# Building a minibinder around an exposed tryptophan

An exposed tryptophan poses an awkward chemical problem. Its broad ring favors greasy neighbors, yet its ring nitrogen and the nearby backbone need hydrogen bonds. Such a residue sits on a loop of our target, a low-complexity protein from Leptolyngbya sp. 'hensonii'.

Target sequence, possibly a single domain: MKLKLLVGTTLLSFLWAMAPAQAENPANLKLLLTTNQCIWCYLGDARLSGASLPGAVVAGSSFENADLSNANLSNTNMIGTDLRGANLEGANLEGANLAGADTEGANFKNANLKGARMPDGRIHP

Starting 93-residue minibinder: DKLSKEELIRLSVAILEQLLKDGYTPEQIQEIVAKIIEKVMGPDSEVYKEFKAIMEAGNNEGFNPENLLRFLARRMSQEQFQKFYRKLAEEAQ

In silico complex, binder last:
């Protein structure tokens, strides 16, 4: 069965197109902040500016368009994360593992990447 | 019929969600998926090695099937992902 989603299908398309960016997922945010772990989690649009998450395990999770500015993400396991459009300005990613992460449109301005394993697997100097 | 990656993702999500409803744990689902990735992409593929590393990372209380399947779809061609979907559907019988 093929799903046909028609552009212009009235209220649902209209509401979806006009909805704000996806709201934070409070359950996943709470899980991350209380356990330092959230694997395969949806955390798109999360407001985590300045968060302290050293050593967090967030492999496979989506942080699409999340605000991670100035967060401490040192030594985090971020293997295969979706970071598309995320703001990582000023974040501490020292020693983080970003292997396989999707970083299209992510902002790494002033981020500390010393010793991080980059998406391509190379270690950042 | 050739399905788009987006259609294949949605069909695969439905399978994983049904397995969760049937009482499979996220760990059991990931074990099933890992075996299929190994068959489709090979044991030395980067996607298989990365997937295994994620499996070993720990707690899965926030497990989201769509994130898992989008991770795979980004790392597989349409043909590889269609082969993955067919094997997943067979395993879920």

The tryptophan is the target's W40. In the starting binder, F51, I54, F63, L68 and F71 lie against it, Q30 hydrogen-bonds to it, and N64 pairs with its backbone.

Every structure here, and every gain, loss or tie, is a computed estimate rather than a measurement. Each candidate mutates the best binder so far, called the template, and is compared with it.

## I54V

Carrying I54V, the binder is predicted to attach less firmly. Its I54, on helix 3, spans the target's W40, A59 and I79. Valine is one carbon smaller and no longer reaches I79, which may explain the decline. The template stays.

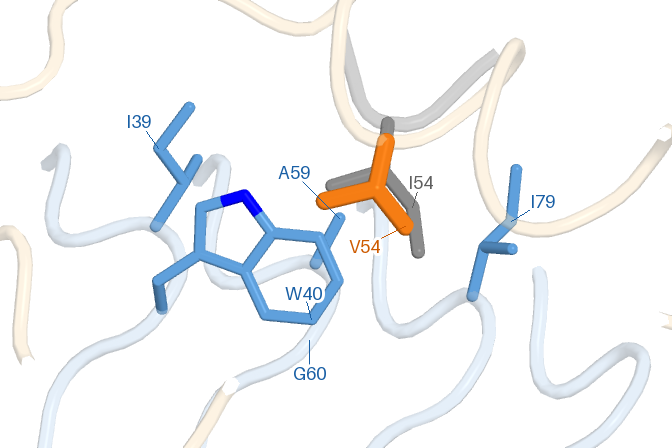
I54V beside the target's W40, A59 and I79, with the old side chain gray, the new one orange and target residues blue. Dashes in these pictures mark polar contacts in a single prediction; the text follows the consensus of the predictions, so the two can differ.

## F63A/R75H

After F63A/R75H, predicted affinity is much lower. Alanine at loop position 63 still meets the target's W40, but offers little surface. On helix 4, histidine loses arginine's hydrogen bond to the backbone of target G100. Either change could be responsible, and neither is kept.

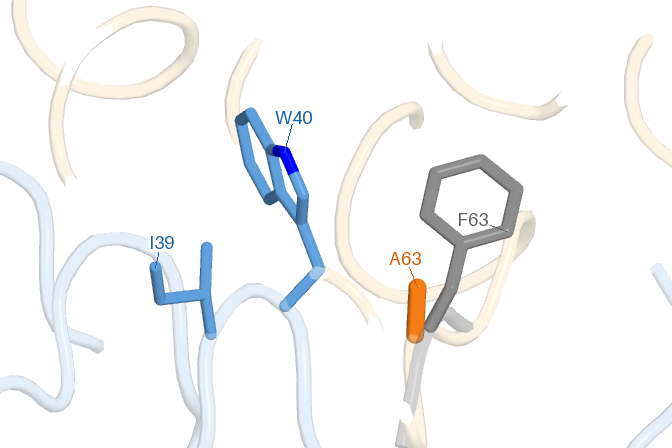
F63A with the target's I39 and W40.

## L68R

The L68R variant ranks far below the template in predicted affinity. This helix 4 position still contacts the target's W40, but the pose shifts, and binder F63 and N64 lose their hold on that residue. A charge is probably unwelcome among these nonpolar side chains.

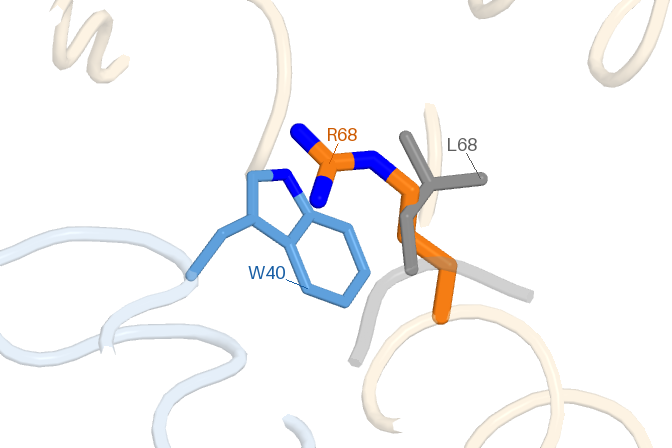
L68R next to the target's W40.

## L68M

The model says L68M strengthens the interface. Methionine rests on the target's W40 as leucine did, while binder A53 gains contact with target I79, and binder I54 and N67 reach target G60. A flexible, unbranched, nonpolar chain may let the surfaces settle together. This becomes the template.

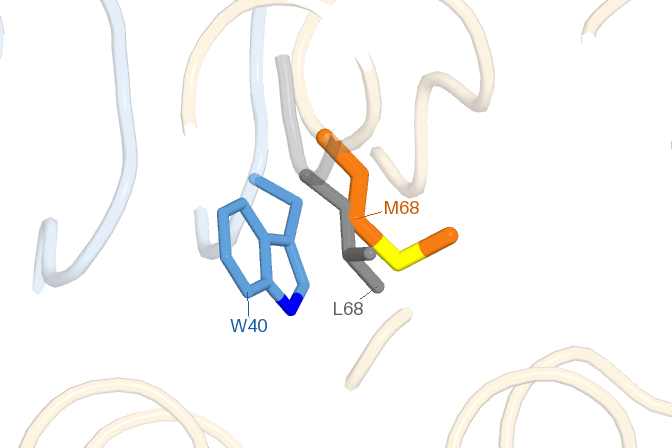
L68M next to the target's W40.

## G62A

Once G62A is introduced, the modelled interaction weakens. The binder's loop glycine only brushes the target, whereas alanine presses on target C41. Binder A53 loses target I79, and binder N67 loses its bond to target G60, so even a methyl group may disturb the fit.

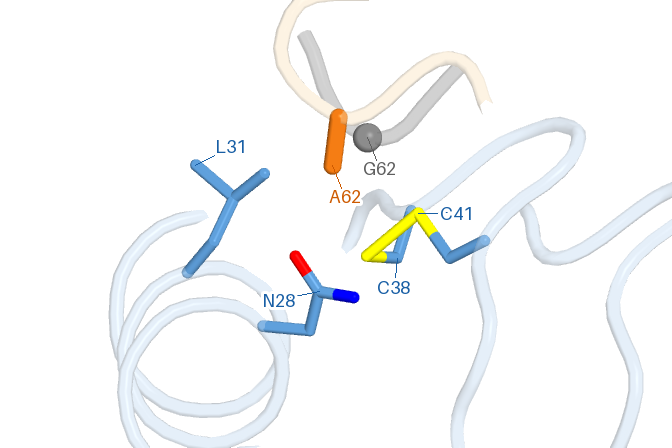
G62A near the target's N28, L31, C38 and C41, with the old binder laid onto the new pose.

## Q30M/F63M

The Q30M/F63M variant's predicted engagement with the target fades sharply. Methionine at position 30, on helix 2, cannot reproduce glutamine's hydrogen bond to target W40. Methionine at 63 keeps contact with W40 but lacks a flat ring. The pose shifts, and the two effects cannot be separated.

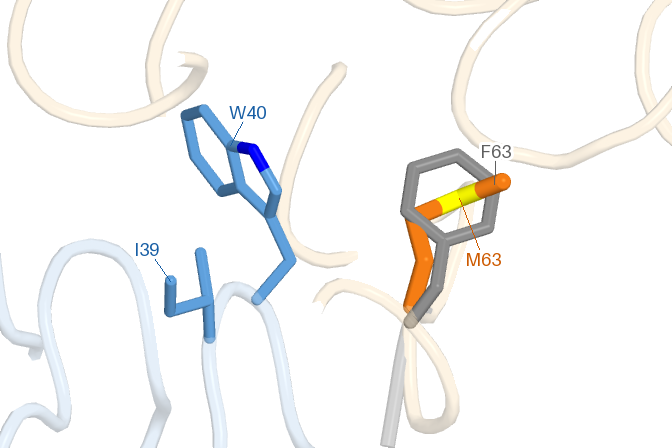
F63M beside the target's I39 and W40, with the old binder laid onto the new pose.

## G62W

With G62W, the binder is expected to hold on far less firmly. The new ring leans on the target's L31, binder E61 loses that same contact, and the pose moves. Together with G62A, this suggests the loop needs glycine's small size or backbone freedom.

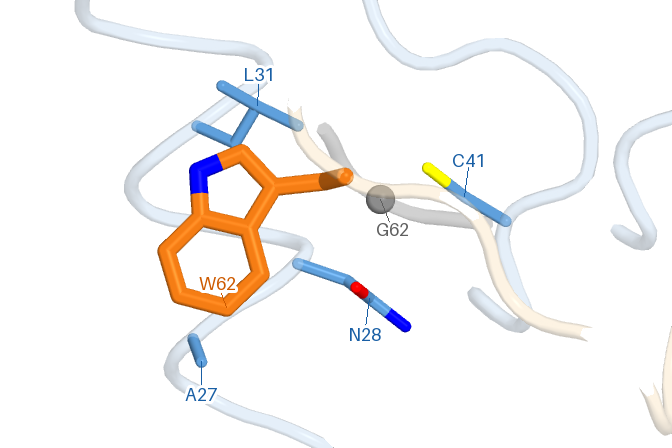
G62W among the target's A27, N28, L31 and C41.

## I54L/F63I

After I54L/F63I, computed affinity is much lower. Both mutations reshape binder side chains lining the target's W40 while keeping them nonpolar. The model finds no reliable placement for the binder, so there are no new contacts to interpret and neither mutation can be singled out.

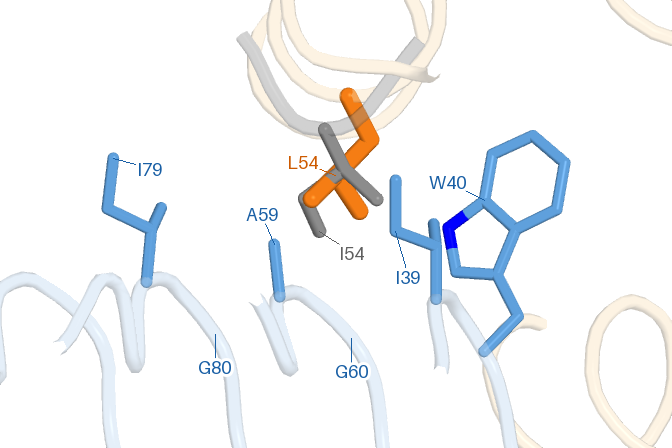
I54L with the target's W40, A59, G60 and I79.

## N59V

N59V leaves predicted affinity similar to the template's. The binder's loop asparagine only grazes target Q37 and I39, and valine grazes just I39. Neighboring binder N60 gains contact with target L31 and a hydrogen bond to the Q37 backbone, without a net benefit. The template is unchanged.

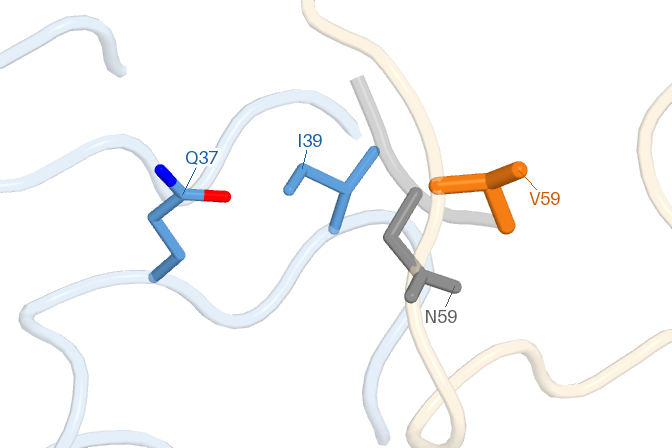
N59V near the target's Q37 and I39.

## F63Y

The model says F63Y leaves the interface about as strong as before. Tyrosine preserves the aromatic ring against the target's W40, and its hydroxyl adds no evident bond. The template keeps phenylalanine.

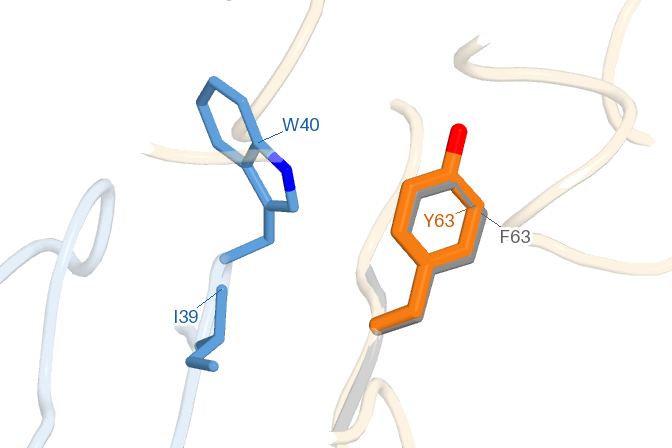
F63Y beside the target's I39 and W40.

## I54V with M68 in place

Once I54V enters the L68M template, the predicted interaction weakens greatly. Valine keeps isoleucine's contacts with target W40, A59 and G60, while binder R75 loses a salt bridge to target D102. Looser packing is plausible, but these contacts do not clearly explain so large a drop.

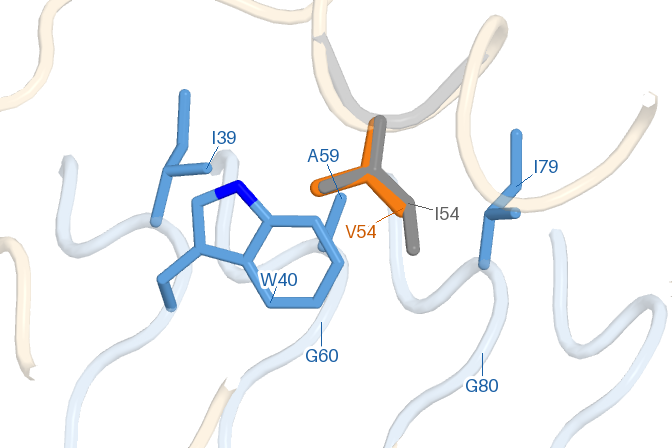
I54V with the target's W40, A59, G60 and I79.

## E50P/N64H

The E50P/N64H variant's computed engagement fades. Histidine at loop position 64 retains the backbone pairing with target W40 and adds contact with C41 and Y42. Proline replaces a glutamate that hardly reaches the target, but may distort helix 3, where binder A53 loses target I79. The cost cannot be assigned to either mutation alone.

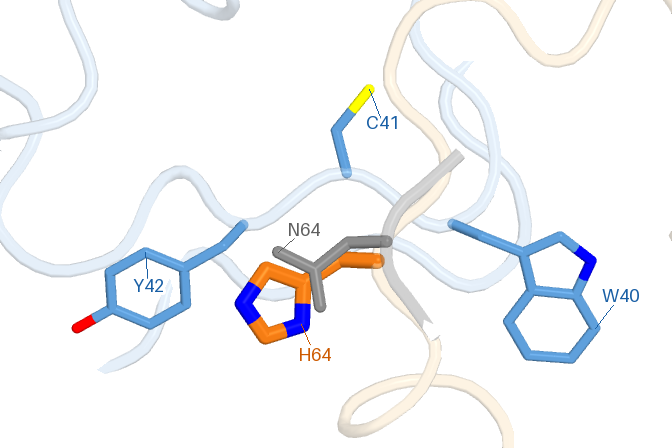
N64H alongside the target's W40, C41 and Y42.

## M68Y

Carrying M68Y, the binder is predicted to attach far less firmly. Tyrosine still touches the target's W40, but the pose shifts. Binder Q30 loses its hydrogen bond to W40, and binder R74 its salt bridge to target D102. The rigid ring probably fits poorly where methionine can bend.

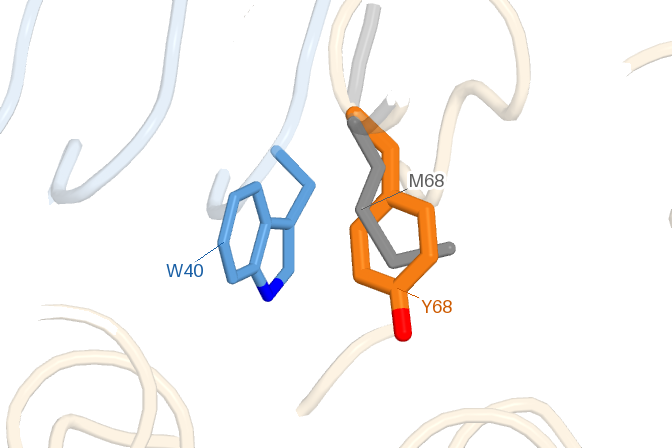
M68Y next to the target's W40.

## A57K/G58Y

After A57K/G58Y, expected affinity is much lower. These small binder residues, where helix 3 gives way to the loop, both skim the target's I39. Enlarging them leaves no trustworthy pose. Crowding or loss of glycine's flexibility could contribute, though neither mutation is tested alone.

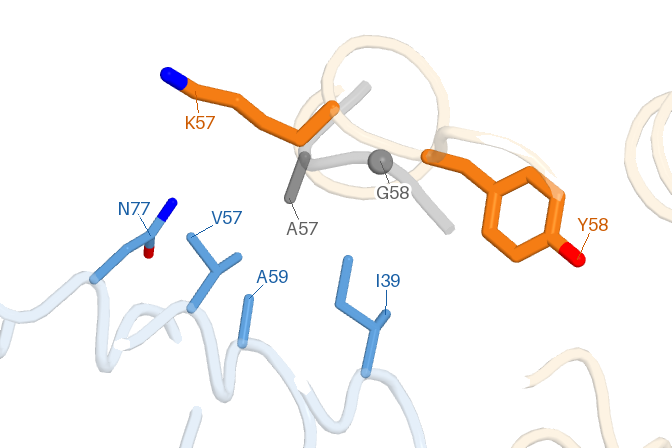
A57K/G58Y near the target's I39, V57, A59 and N77.

## I54W

The I54W variant falls far below the template in predicted affinity, and the model cannot place it with confidence. Tryptophan is probably too large for isoleucine's space between target W40, A59 and G60. Since valine also fares poorly, this position seems to need a close match in shape.

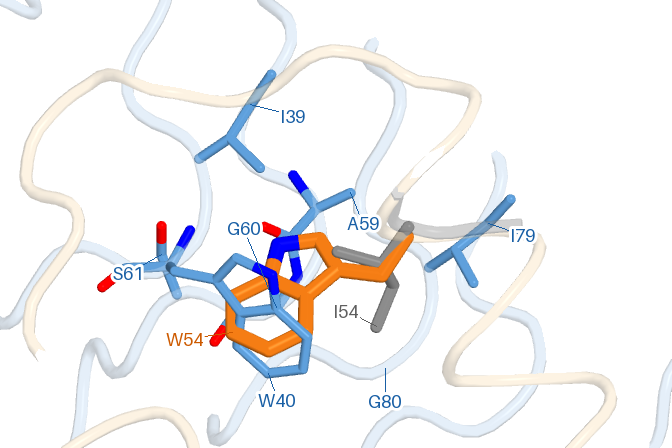
I54W near the target's W40, A59, G60 and I79, with the variant laid onto the earlier design's pose.

## N59P/R75K

The model says N59P/R75K strengthens the interface. Proline only brushes the target's I39, but may stiffen the binder's loop. Lysine keeps the hydrogen bond to the backbone of target G100 while giving up arginine's salt bridge to D102. The contacts do not explain the gain or show which mutation supplies it. Both join M68 in the template.

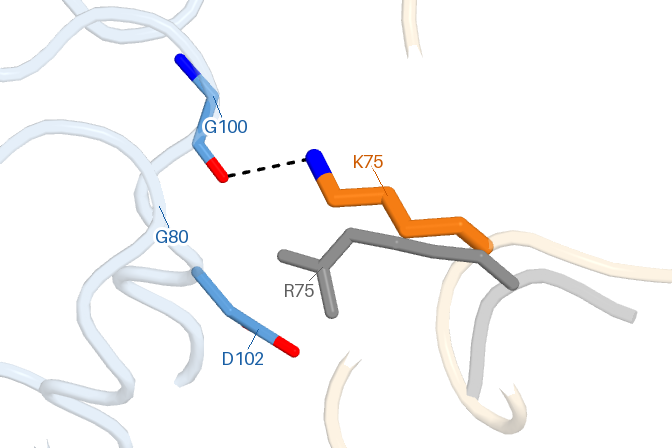
R75K with the target's G80, G100 and D102.

## N67V

Once N67V is introduced, the predicted interaction strengthens. Asparagine, on helix 4, hydrogen-bonds to the backbone of target C41 and G60. Valine gives up those bonds and nestles against target W40, C41, Y42 and S61. Nonpolar packing here appears to be worth more than polar bonds that compete with water. The mutation is kept.

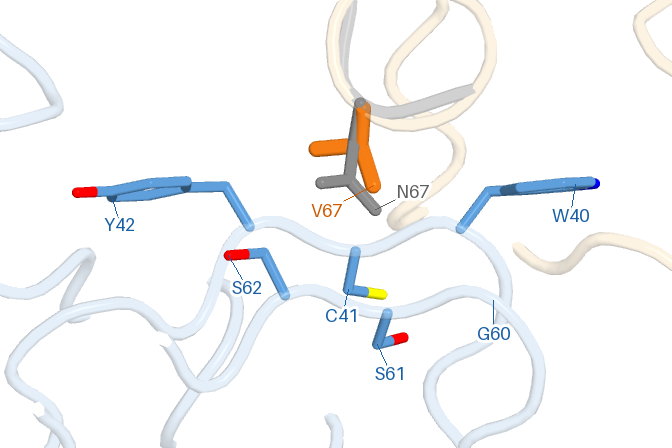
N67V among the target's W40, C41, Y42, G60 and S61, with the old binder laid onto the new pose.

## What this target wants

The best design carries N59P/N67V/M68 relative to the surrounding original sequence, together with K75; in full, its mutations are N59P/N67V/L68M/R75K. Its predicted binding is far better than the starting binder's, and the interface is modelled with confidence.

Final sequence: DKLSKEELIRLSVAILEQLLKDGYTPEQIQEIVAKIIEKVMGPDSEVYKEFKAIMEAGPNEGFNPEVMLRFLARKMSQEQFQKFYRKLAEEAQ

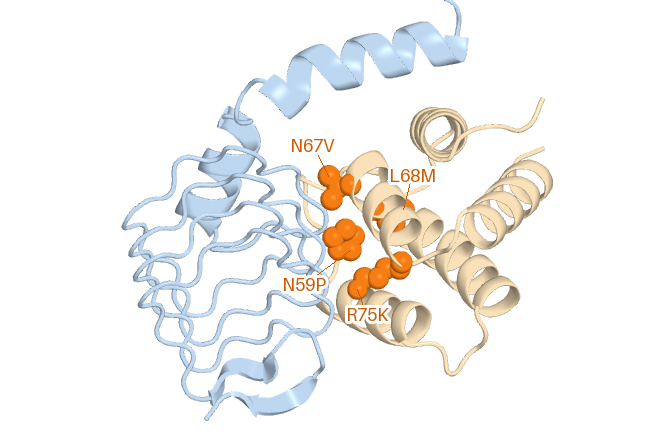
The final complex, with the target pale blue, the binder pale orange and side chains that differ from the start as orange spheres.

The predictions favor a closely fitted nonpolar pocket around the target's W40. On the binder, that means isoleucine at 54, valine at 67 and flexible methionine at 68, with phenylalanine or tyrosine at 63. F51 and F71 complete the pocket, though neither is varied here.

Polar contacts frame it. Binder Q30 and the N64 backbone bond to target W40, and binder N60 to the backbone of target Q37 and I39. Binder R74 pairs with the target's acidic D82 and D102, while K75, favored together with P59, bonds to the backbone of target G100.

The predictions disfavor shrinking or enlarging binder residue 54, putting arginine or tyrosine at 68, replacing glycine at 62, and enlarging 57 and 58 together. Every candidate lacking a ring at 63 also fares badly, although each carries a second mutation. Around this tryptophan, the model favors side chains that fit the available space over added bulk.